Editing a minibinder against an Rrf2 family transcriptional regulator

The starting design was a helical minibinder of 68 residues, and it had no reliably predicted position on its target, an Rrf2 family transcriptional regulator. All structures and binding effects described here were computed, and none was measured at the bench.

Target sequence: MKVTYHTDYALRLLIYLLTHPDDVVSTRTVAEVYGVSLNHMNKVSQHLVKLGLLNATRGRGGGVKLSEVAREWRLGDLVRQLEPTGEIAQCSGNSTVEPCRIAPVCYIRSIFAGGTMAFYNHLNGYKIEDLTAKNADEMRQLLDGA

Starting binder sequence: QTFAEKEIEKIEKMSPYEAYKYFQKVMDELQEKMRKAVEKGKEKKAKKILREMTELNKEMSELMKELV

Here is the predicted structure of the unmutated complex.
Amino acid sequence: MKVTYHTDYALRLLIYLLTHPDDVVSTRTVAEVYGVSLNHMNKVSQHLVKLGLLNATRGRGGGVKLSEVAREWRLGDLVRQLEPTGEIAQCSGNSTVEPCRIAPVCYIRSIFAGGTMAFYNHLNGYKIEDLTAKNADEMRQLLDGA
Amino acid sequence: QTFAEKEIEKIEKMSPYEAYKYFQKVMDELQEKMRKAVEKGKEKKAKKILREMTELNKEMSELMKELV
């Protein structure tokens, strides 16, 4: 089971901003530090702004920084927002595959929904601020040396 | 009675899959309200909504263990 690249990039951007809390940071800088696509990092940044995790500043010297509420966001709530529907079963009706004949009475969708909730509840044991809580200085040194 | 407790009373009357879909809808609505509060600089309101989202997720997860 894997999160999407979109979620992975979002978490990397948040980690960078957590280690540079006073800075307005360009997405170009973050993309260069991690060696990833600027276009993908821009899409991730825009999504996090729309979710209320980042504040954007326009113009020369512009970029993003963490919003007032970003550190208190729970990790599972964030991942749920960043991932597509989250429905694992092919018969859920969100897929282009043929609808399942037993869908009206199918218990499997409920079982998988329960598993999805358990996964997000486990992740909600952590806040965004916890991503760097133990190693912030070491992470910053690695990111600045890249 | 909290927002989460009111929503759970509605949800526990639904089938598990319907409850999950309704829960997702409510969470998306809360996230949009929280986003608007952040845009307007209403920090206390935004943090309250964030706590309501977390509380609802926790109670929904517990309920799903019983429904499934």
């Amino acid at each position: 089971m894997k999160v999407t690249y979109h979620t992975d990039y979002a978490l990397r951007l948040l980690i960078y901003l957590l280690t540079h809390p006073d800075d307005v940071v360009s997405t170009r800088t973050v993309a260069e530090v991690y060696g990833v696509s600027l276009n993908h990092m821009n899409k991730v940044s825009q999504h996090l702004v729309k979710l209320g995790l980042l504040n954007a500043t326009r113009g020369r010297g512009g970029g993003v920084k963490l919003s007032e509420v970003a550190r208190e966001w729970r990790l599972g709530d964030l991942v749920r927002q960043l991932e597509p529907t989250g429905e694992i079963a092919q018969c859920s009706g969100n897929s282009t595959v043929e609808p399942c004949r037993i869908a009206p009475v199918c218990y499997i969708r409920s079982i998988f929904a329960g598993g999805t909730m358990a996964f997000y509840n486990h992740l909600n044991g952590y806040k965004i601020e916890d991503l760097t809580a133990k190693n912030a200085d070491e992470m910053r040194q690695l990111l600045d040396g890249a | 009675q909290t927002f989460a407790e009111k929503e759970i009373e509605k949800i526990e009357k639904m089938s598990p899959y319907e409850a999950y879909k309704y829960f997702q809808k409510v969470m998306d609505e809360l996230q949009e309200k929280m986003r608007k509060a952040v845009e307007k600089g209403k920090e206390k309101k935004a943090k309250k909504i964030l706590r309501e989202m977390t509380e609802l997720n926790k109670e929904m997860s517990e309920l799903m263990k019983e429904l499934v």

Each round was compared with the incumbent, the best design up to that point.

Round 1. Y to H at position 20 was predicted to weaken binding. The edit put a smaller, more polar ring on the binder's second helix. Neither version settled convincingly on the target, so no particular contact could be blamed.

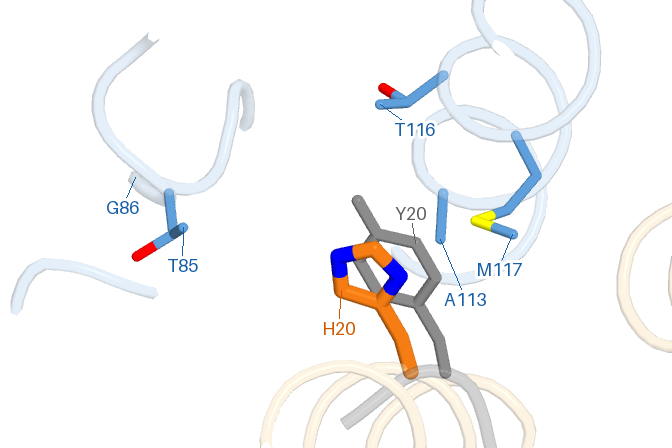
Y to H at position 20 near target T85, A113 and M117, with the old side chain gray, the new one orange and target residues blue. Only one of the repeated predictions is pictured each time, with dashes for its possible hydrogen bonds; only those that persist from model to model count as bonds in the text.

Round 2. M to H at position 60 gave a predicted loss. A flexible, nonpolar side chain on the third helix became a polar ring, but the binder's placement was too uncertain to show why this mattered.

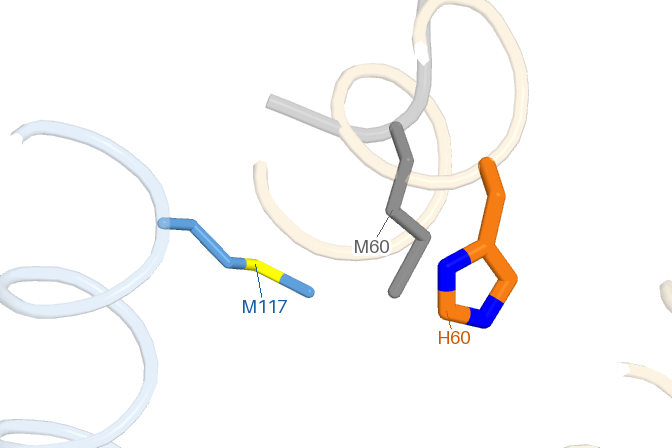
M to H at position 60, with target M117.

Round 3. With K to E at position 47, predicted affinity decreased. This reversed a charge on the third helix. An acid might be unwelcome there, although no dependable contacts were available to support that idea.

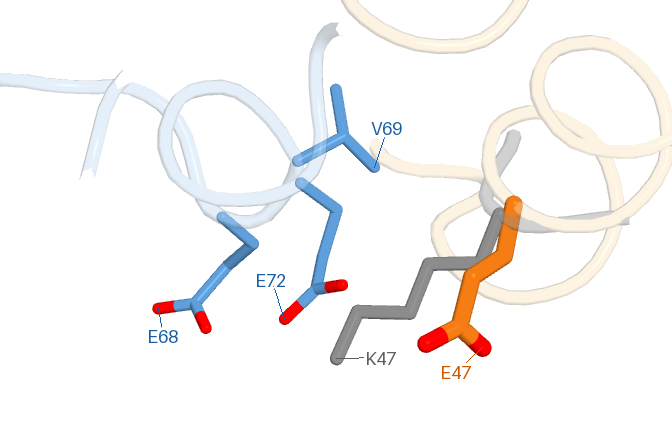
K to E at position 47, with target E68, V69 and E72.

Round 4. L to I at position 50 left predicted affinity about the same. The third-helix side chain kept its size and hydrophobicity while branching closer to the backbone, and the binder still lacked a defined site.

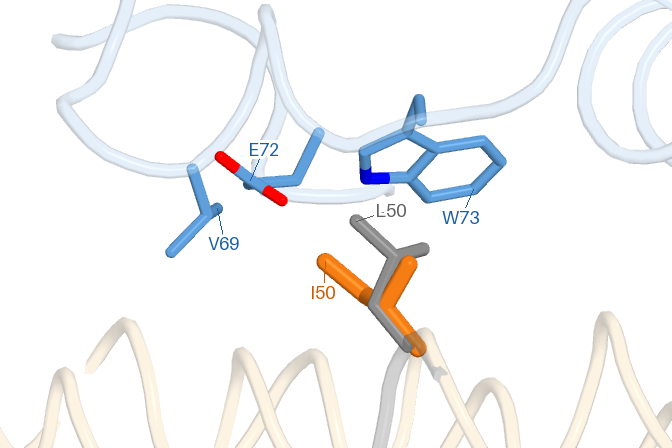
L to I at position 50, with target V69, E72 and W73.

Round 5. P to V at position 16 and Y to W at position 17 together made little difference to predicted binding. Removing a proline and enlarging an aromatic ring at the start of the second helix did not settle the docking.

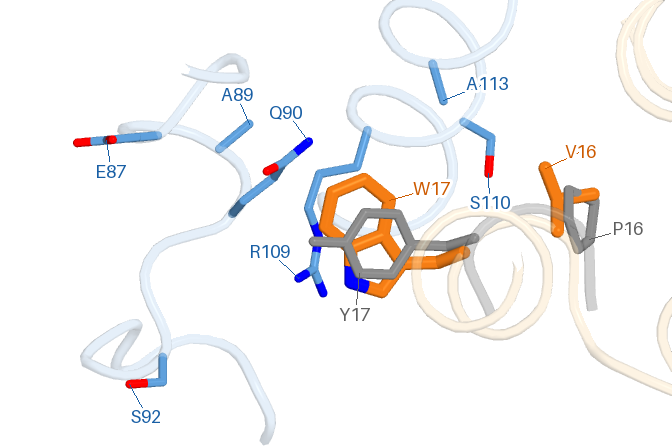
P to V at position 16 and Y to W at position 17, with target residues including S92, R109 and S110.

Round 6. E to G at position 43 was predicted to be neutral for binding. The third helix gave up an acidic side chain, and the pose remained unresolved.

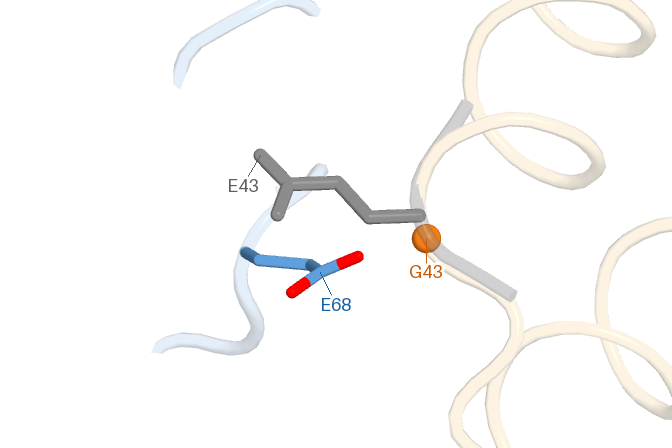
E to G at position 43, with target E68.

Round 7. After A to E at position 46 and L to Q at position 50, the design was predicted to bind worse. Both edits made the third helix more polar. Their effects could not be separated, and there was no trustworthy interface to explain them. The starting design remained the incumbent.

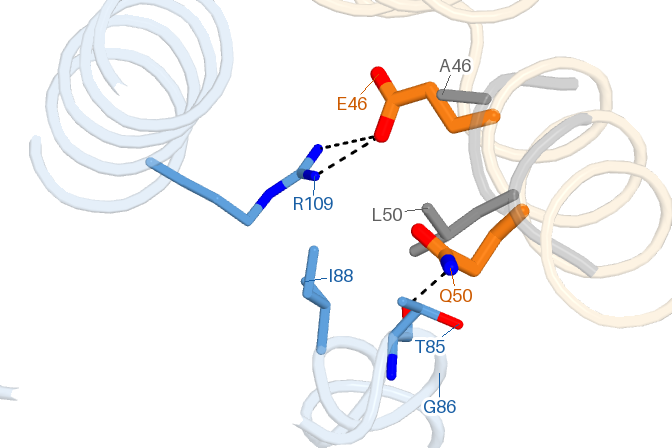
A to E at position 46 and L to Q at position 50 near target T85, I88 and R109, with the old binder laid onto the new pose.

Round 8. Q to I at position 31 was predicted to strengthen binding greatly. With glutamine at this second-helix position the binder had no clear placement, whereas isoleucine packed against target W73 and Q81 in a defined pose. A branched hydrocarbon can cover a tryptophan ring without burying a polar amide, which may have supplied the missing anchor. This design became the incumbent.

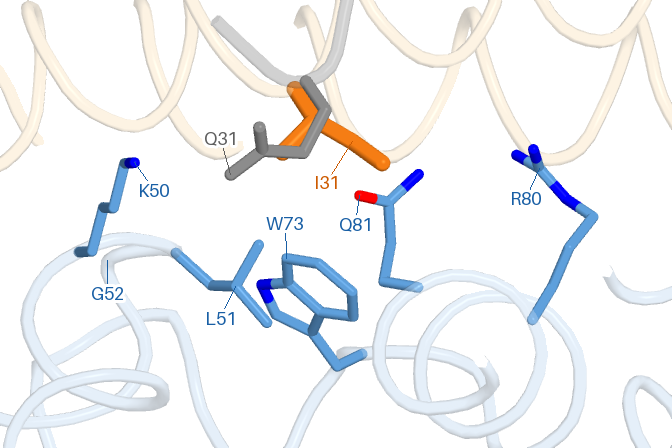
Q to I at position 31, with target residues including L51, W73 and Q81.

Round 9. K to R at position 47 left predicted binding essentially unchanged. Lysine had rested against target E72 and formed a salt bridge with it. Arginine did the same and added a hydrogen bond to the backbone of target E68, while binder V38 lost contact with target V69. Either positive side chain seemed adequate, and lysine stayed.

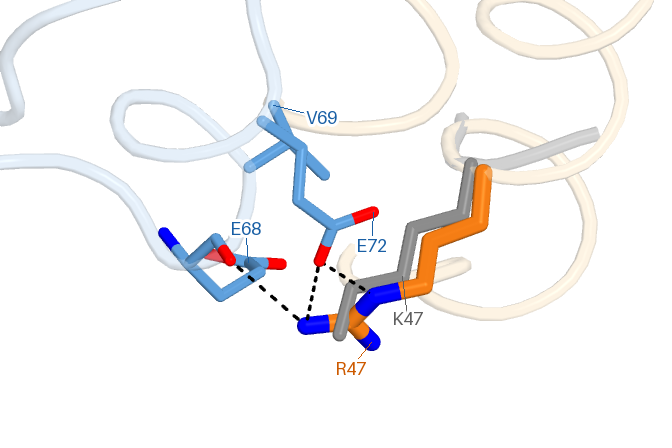
K to R at position 47, with target E68, V69 and E72.

Round 10. For M to A at position 27, predicted affinity was lower. Methionine had reached from the second helix to lie against target R80, which alanine only grazed. Binder L50 also came away from target V69, and binder N57 lost its hydrogen bond to target N124. The longer side chain probably helped seat the binder in this pose, and it was retained.

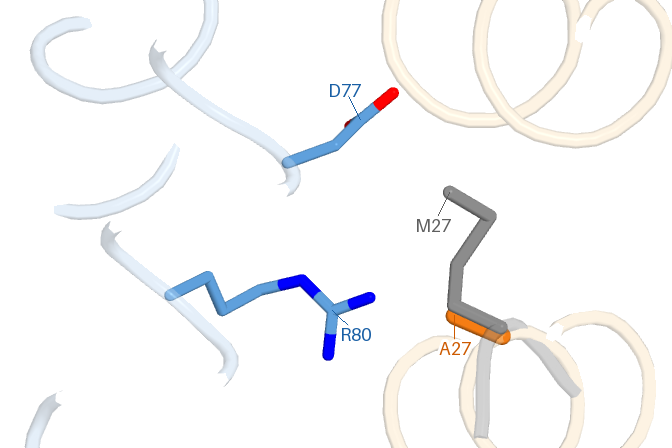
M to A at position 27, with target D77 and R80.

Round 11. R to H at position 35 brought no clear predicted gain or loss. Arginine, on the second helix, had lain across target K50, L51 and G52. Histidine touched only K50 but hydrogen bonded to its backbone. Binder I31 picked up target L51, while binder V38 and K47 lost their packing on target V69 and E72, respectively. These changes may have offset one another, and the edit was dropped.

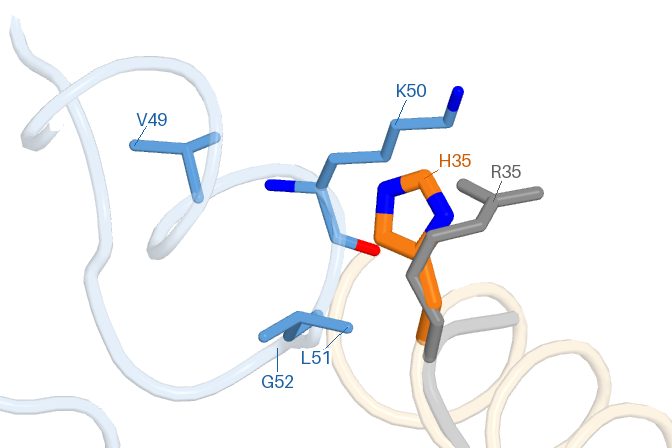
R to H at position 35, with target K50, L51 and G52.

Round 12. M to F at position 53 produced a large predicted gain. Methionine on the third helix had contacted target D77, and phenylalanine kept that contact while extending to target W73 and Q81. Its broad, rigid ring plausibly filled out the patch that binder I31 had found. The binder also shifted, bringing its I31 against target L51, its V38 against target S67 and its N57 against target D77. Binder P16, Y17 and Y20 left target S110, R109 and A113, respectively, contacts that were apparently dispensable. The new incumbent carried both I31 and F53.

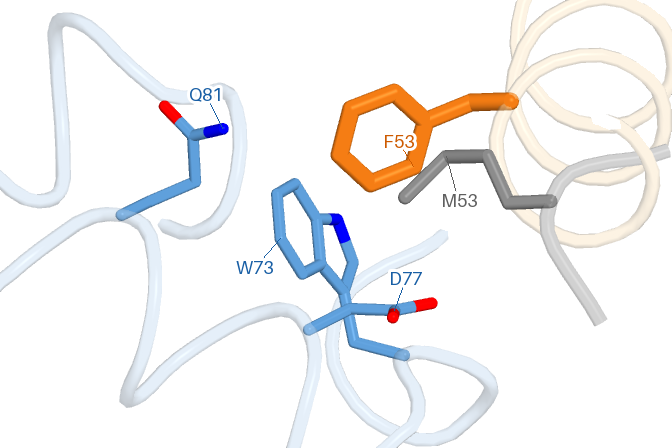
M to F at position 53, with target W73, D77 and Q81.

Round 13. With E to Y at position 43, predicted affinity decreased sharply. Tyrosine packed on target E68 just as glutamate had, without the like charge. However, binder M34 lost target V69, and binder V38 moved from target S67 to V69. The bulky ring may have disturbed the way the neighbouring second helix met this target loop.

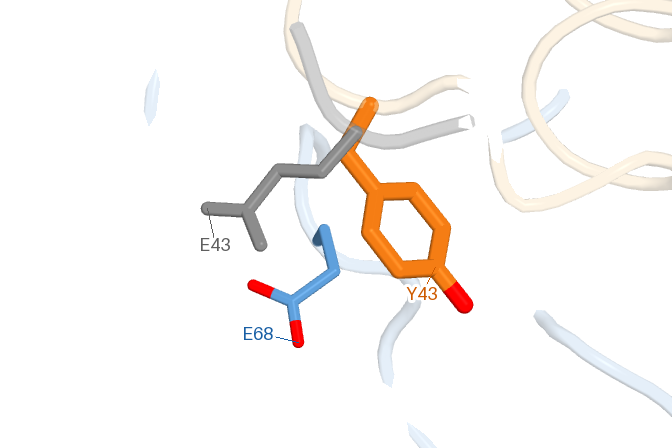
E to Y at position 43, with target E68.

Round 14. E to G at position 43, now made on a docked design, again left predicted affinity about level. Side-chain packing on target E68 gave way to a hydrogen bond from the glycine backbone. The glutamate therefore seemed inessential, suggesting that tyrosine's problem had been its bulk. The incumbent stood.

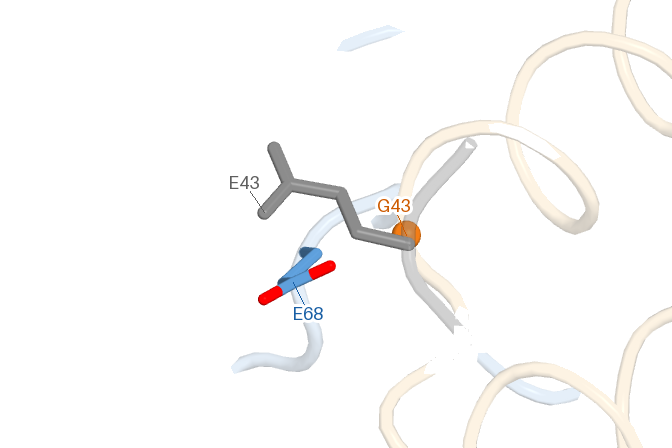
E to G at position 43, with target E68.

Round 15. K to R at position 47, repeated with F53 present, was predicted to bind about as well as the incumbent. Arginine preserved lysine's packing and salt bridge with target E72 and once more reached the backbone of target E68. That hydrogen bond brought no evident benefit, so lysine was kept.

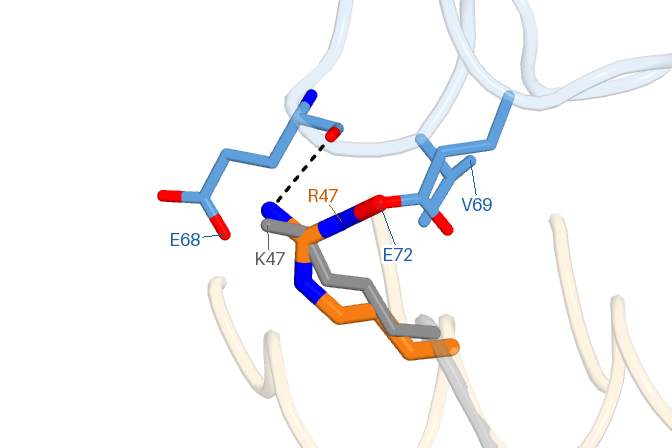
K to R at position 47, with target E68, V69 and E72.

Round 16. R to Y at position 35 and E to I at position 43 were together predicted to weaken binding severely. Tyrosine added target V49 to arginine's contact with target K50, isoleucine stayed against target E68, and binder N57 gained a hydrogen bond to target D77. Yet binder M34 lost target V69 and binder V38 lost target S67, as in round 13. That resemblance pointed to a large hydrophobic residue at position 43, though neither edit was tested alone.

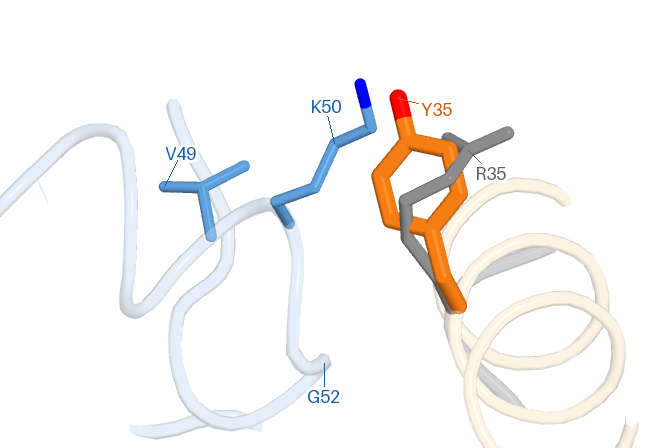
R to Y at position 35, with target V49, K50 and G52.

Round 17. Y to L at position 20 had no appreciable effect on predicted affinity. Tyrosine had touched target S92, while leucine found no lasting partner. The ring appeared to contribute little in this pose, and the incumbent was unchanged.

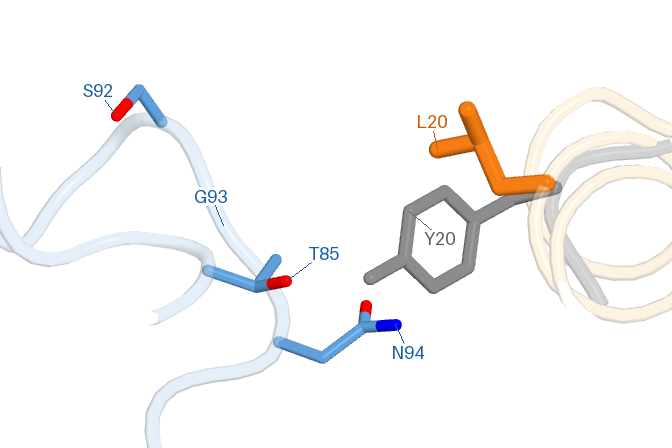
Y to L at position 20, with target T85, S92, G93 and N94.

Round 18. With Y to K at position 20 and V to I at position 68, predicted affinity increased. Lysine gave up tyrosine's contact with target S92 and only brushed target N94. At the binder's C-terminus, valine had skimmed target S110, G114 and M117, whereas the longer isoleucine packed against M117. That hydrophobic contact was a plausible cause, but the edits were not separated. Both passed into the new incumbent.

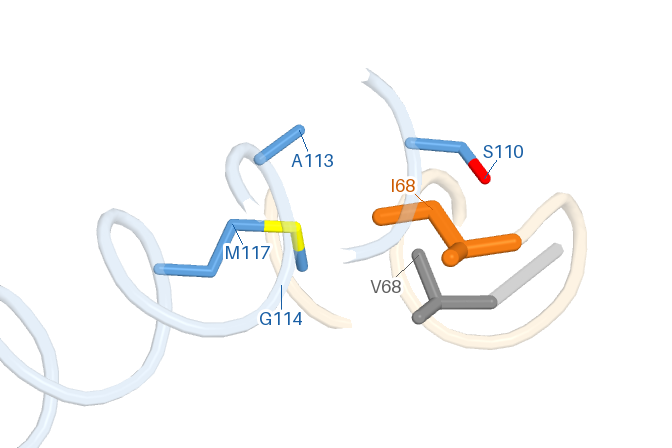
V to I at position 68, with target S110, A113, G114 and M117.

Round 19. R to M at position 35 was predicted neither to strengthen nor to weaken binding noticeably. Methionine maintained arginine's contact with target K50 and added target G52. As with histidine earlier, the result suggested that arginine's charge was not needed. The edit was not carried forward.

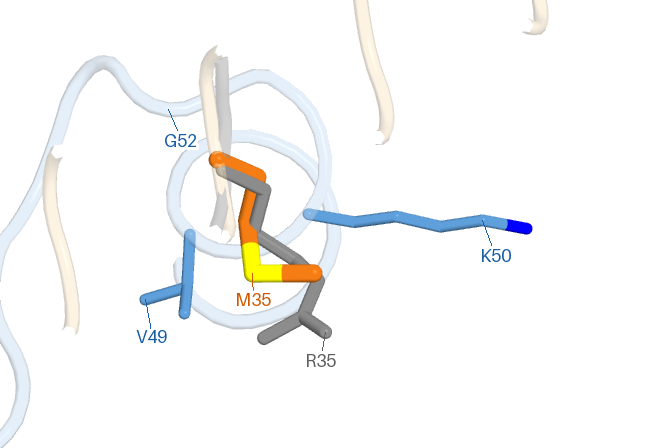
R to M at position 35, with target V49, K50 and G52.

The best design overall came from round 18. It differed from the start by K20, I31, F53 and I68, had a confidently modelled interface, and was predicted to bind far better.

Final binder sequence: QTFAEKEIEKIEKMSPYEAKKYFQKVMDELIEKMRKAVEKGKEKKAKKILREFTELNKEMSELMKELI

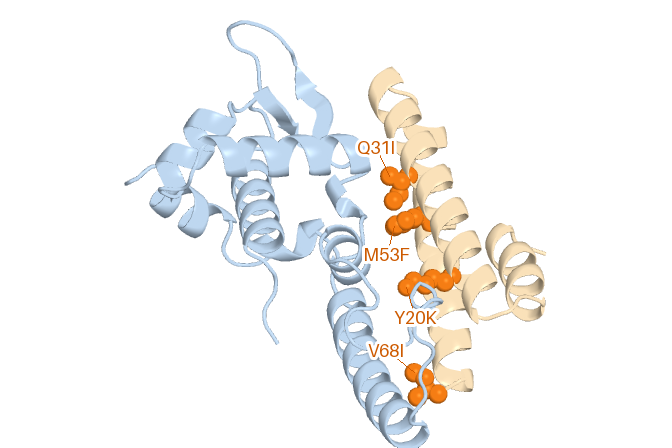
The final complex, with the target pale blue, the binder pale orange and the side chains that differ from the start as orange spheres.

For this target, the predictions favored hydrophobic coverage of the surface around its W73 and Q81. The large gains came from a branched aliphatic residue at binder position 31, finally against target L51 and Q81, and an aromatic ring at binder position 53, against target W73, D77 and Q81. Nonpolar binder M34 and L50 extended this patch over target V69 and W73, flanked by binder V38 on target S67 and binder N57 on target D77.

At the edges, the models supported a positive residue, lysine or arginine, at binder position 47 opposite target E72. Binder M64, K65 and I68 gathered around target M117, suggesting a preference for long hydrocarbon segments there, while binder S61 hydrogen bonded to target N121. Binder position 35 accepted arginine, histidine or methionine, and position 20 needed no aromatic ring once the design was docked.

The predictions argued against tyrosine, and possibly isoleucine, at binder position 43, where glutamate or glycine was tolerated. Both of the largest predicted losses came with binder M34 and V38 losing their contacts on the target loop at V69 and S67. Shortening binder M27 to alanine was also unfavorable in the earlier pose. With less certainty, since they were tried before the binder had a defined site, so were an acid at position 47, histidine at 20 or 60, and polar residues at 46 and 50 together.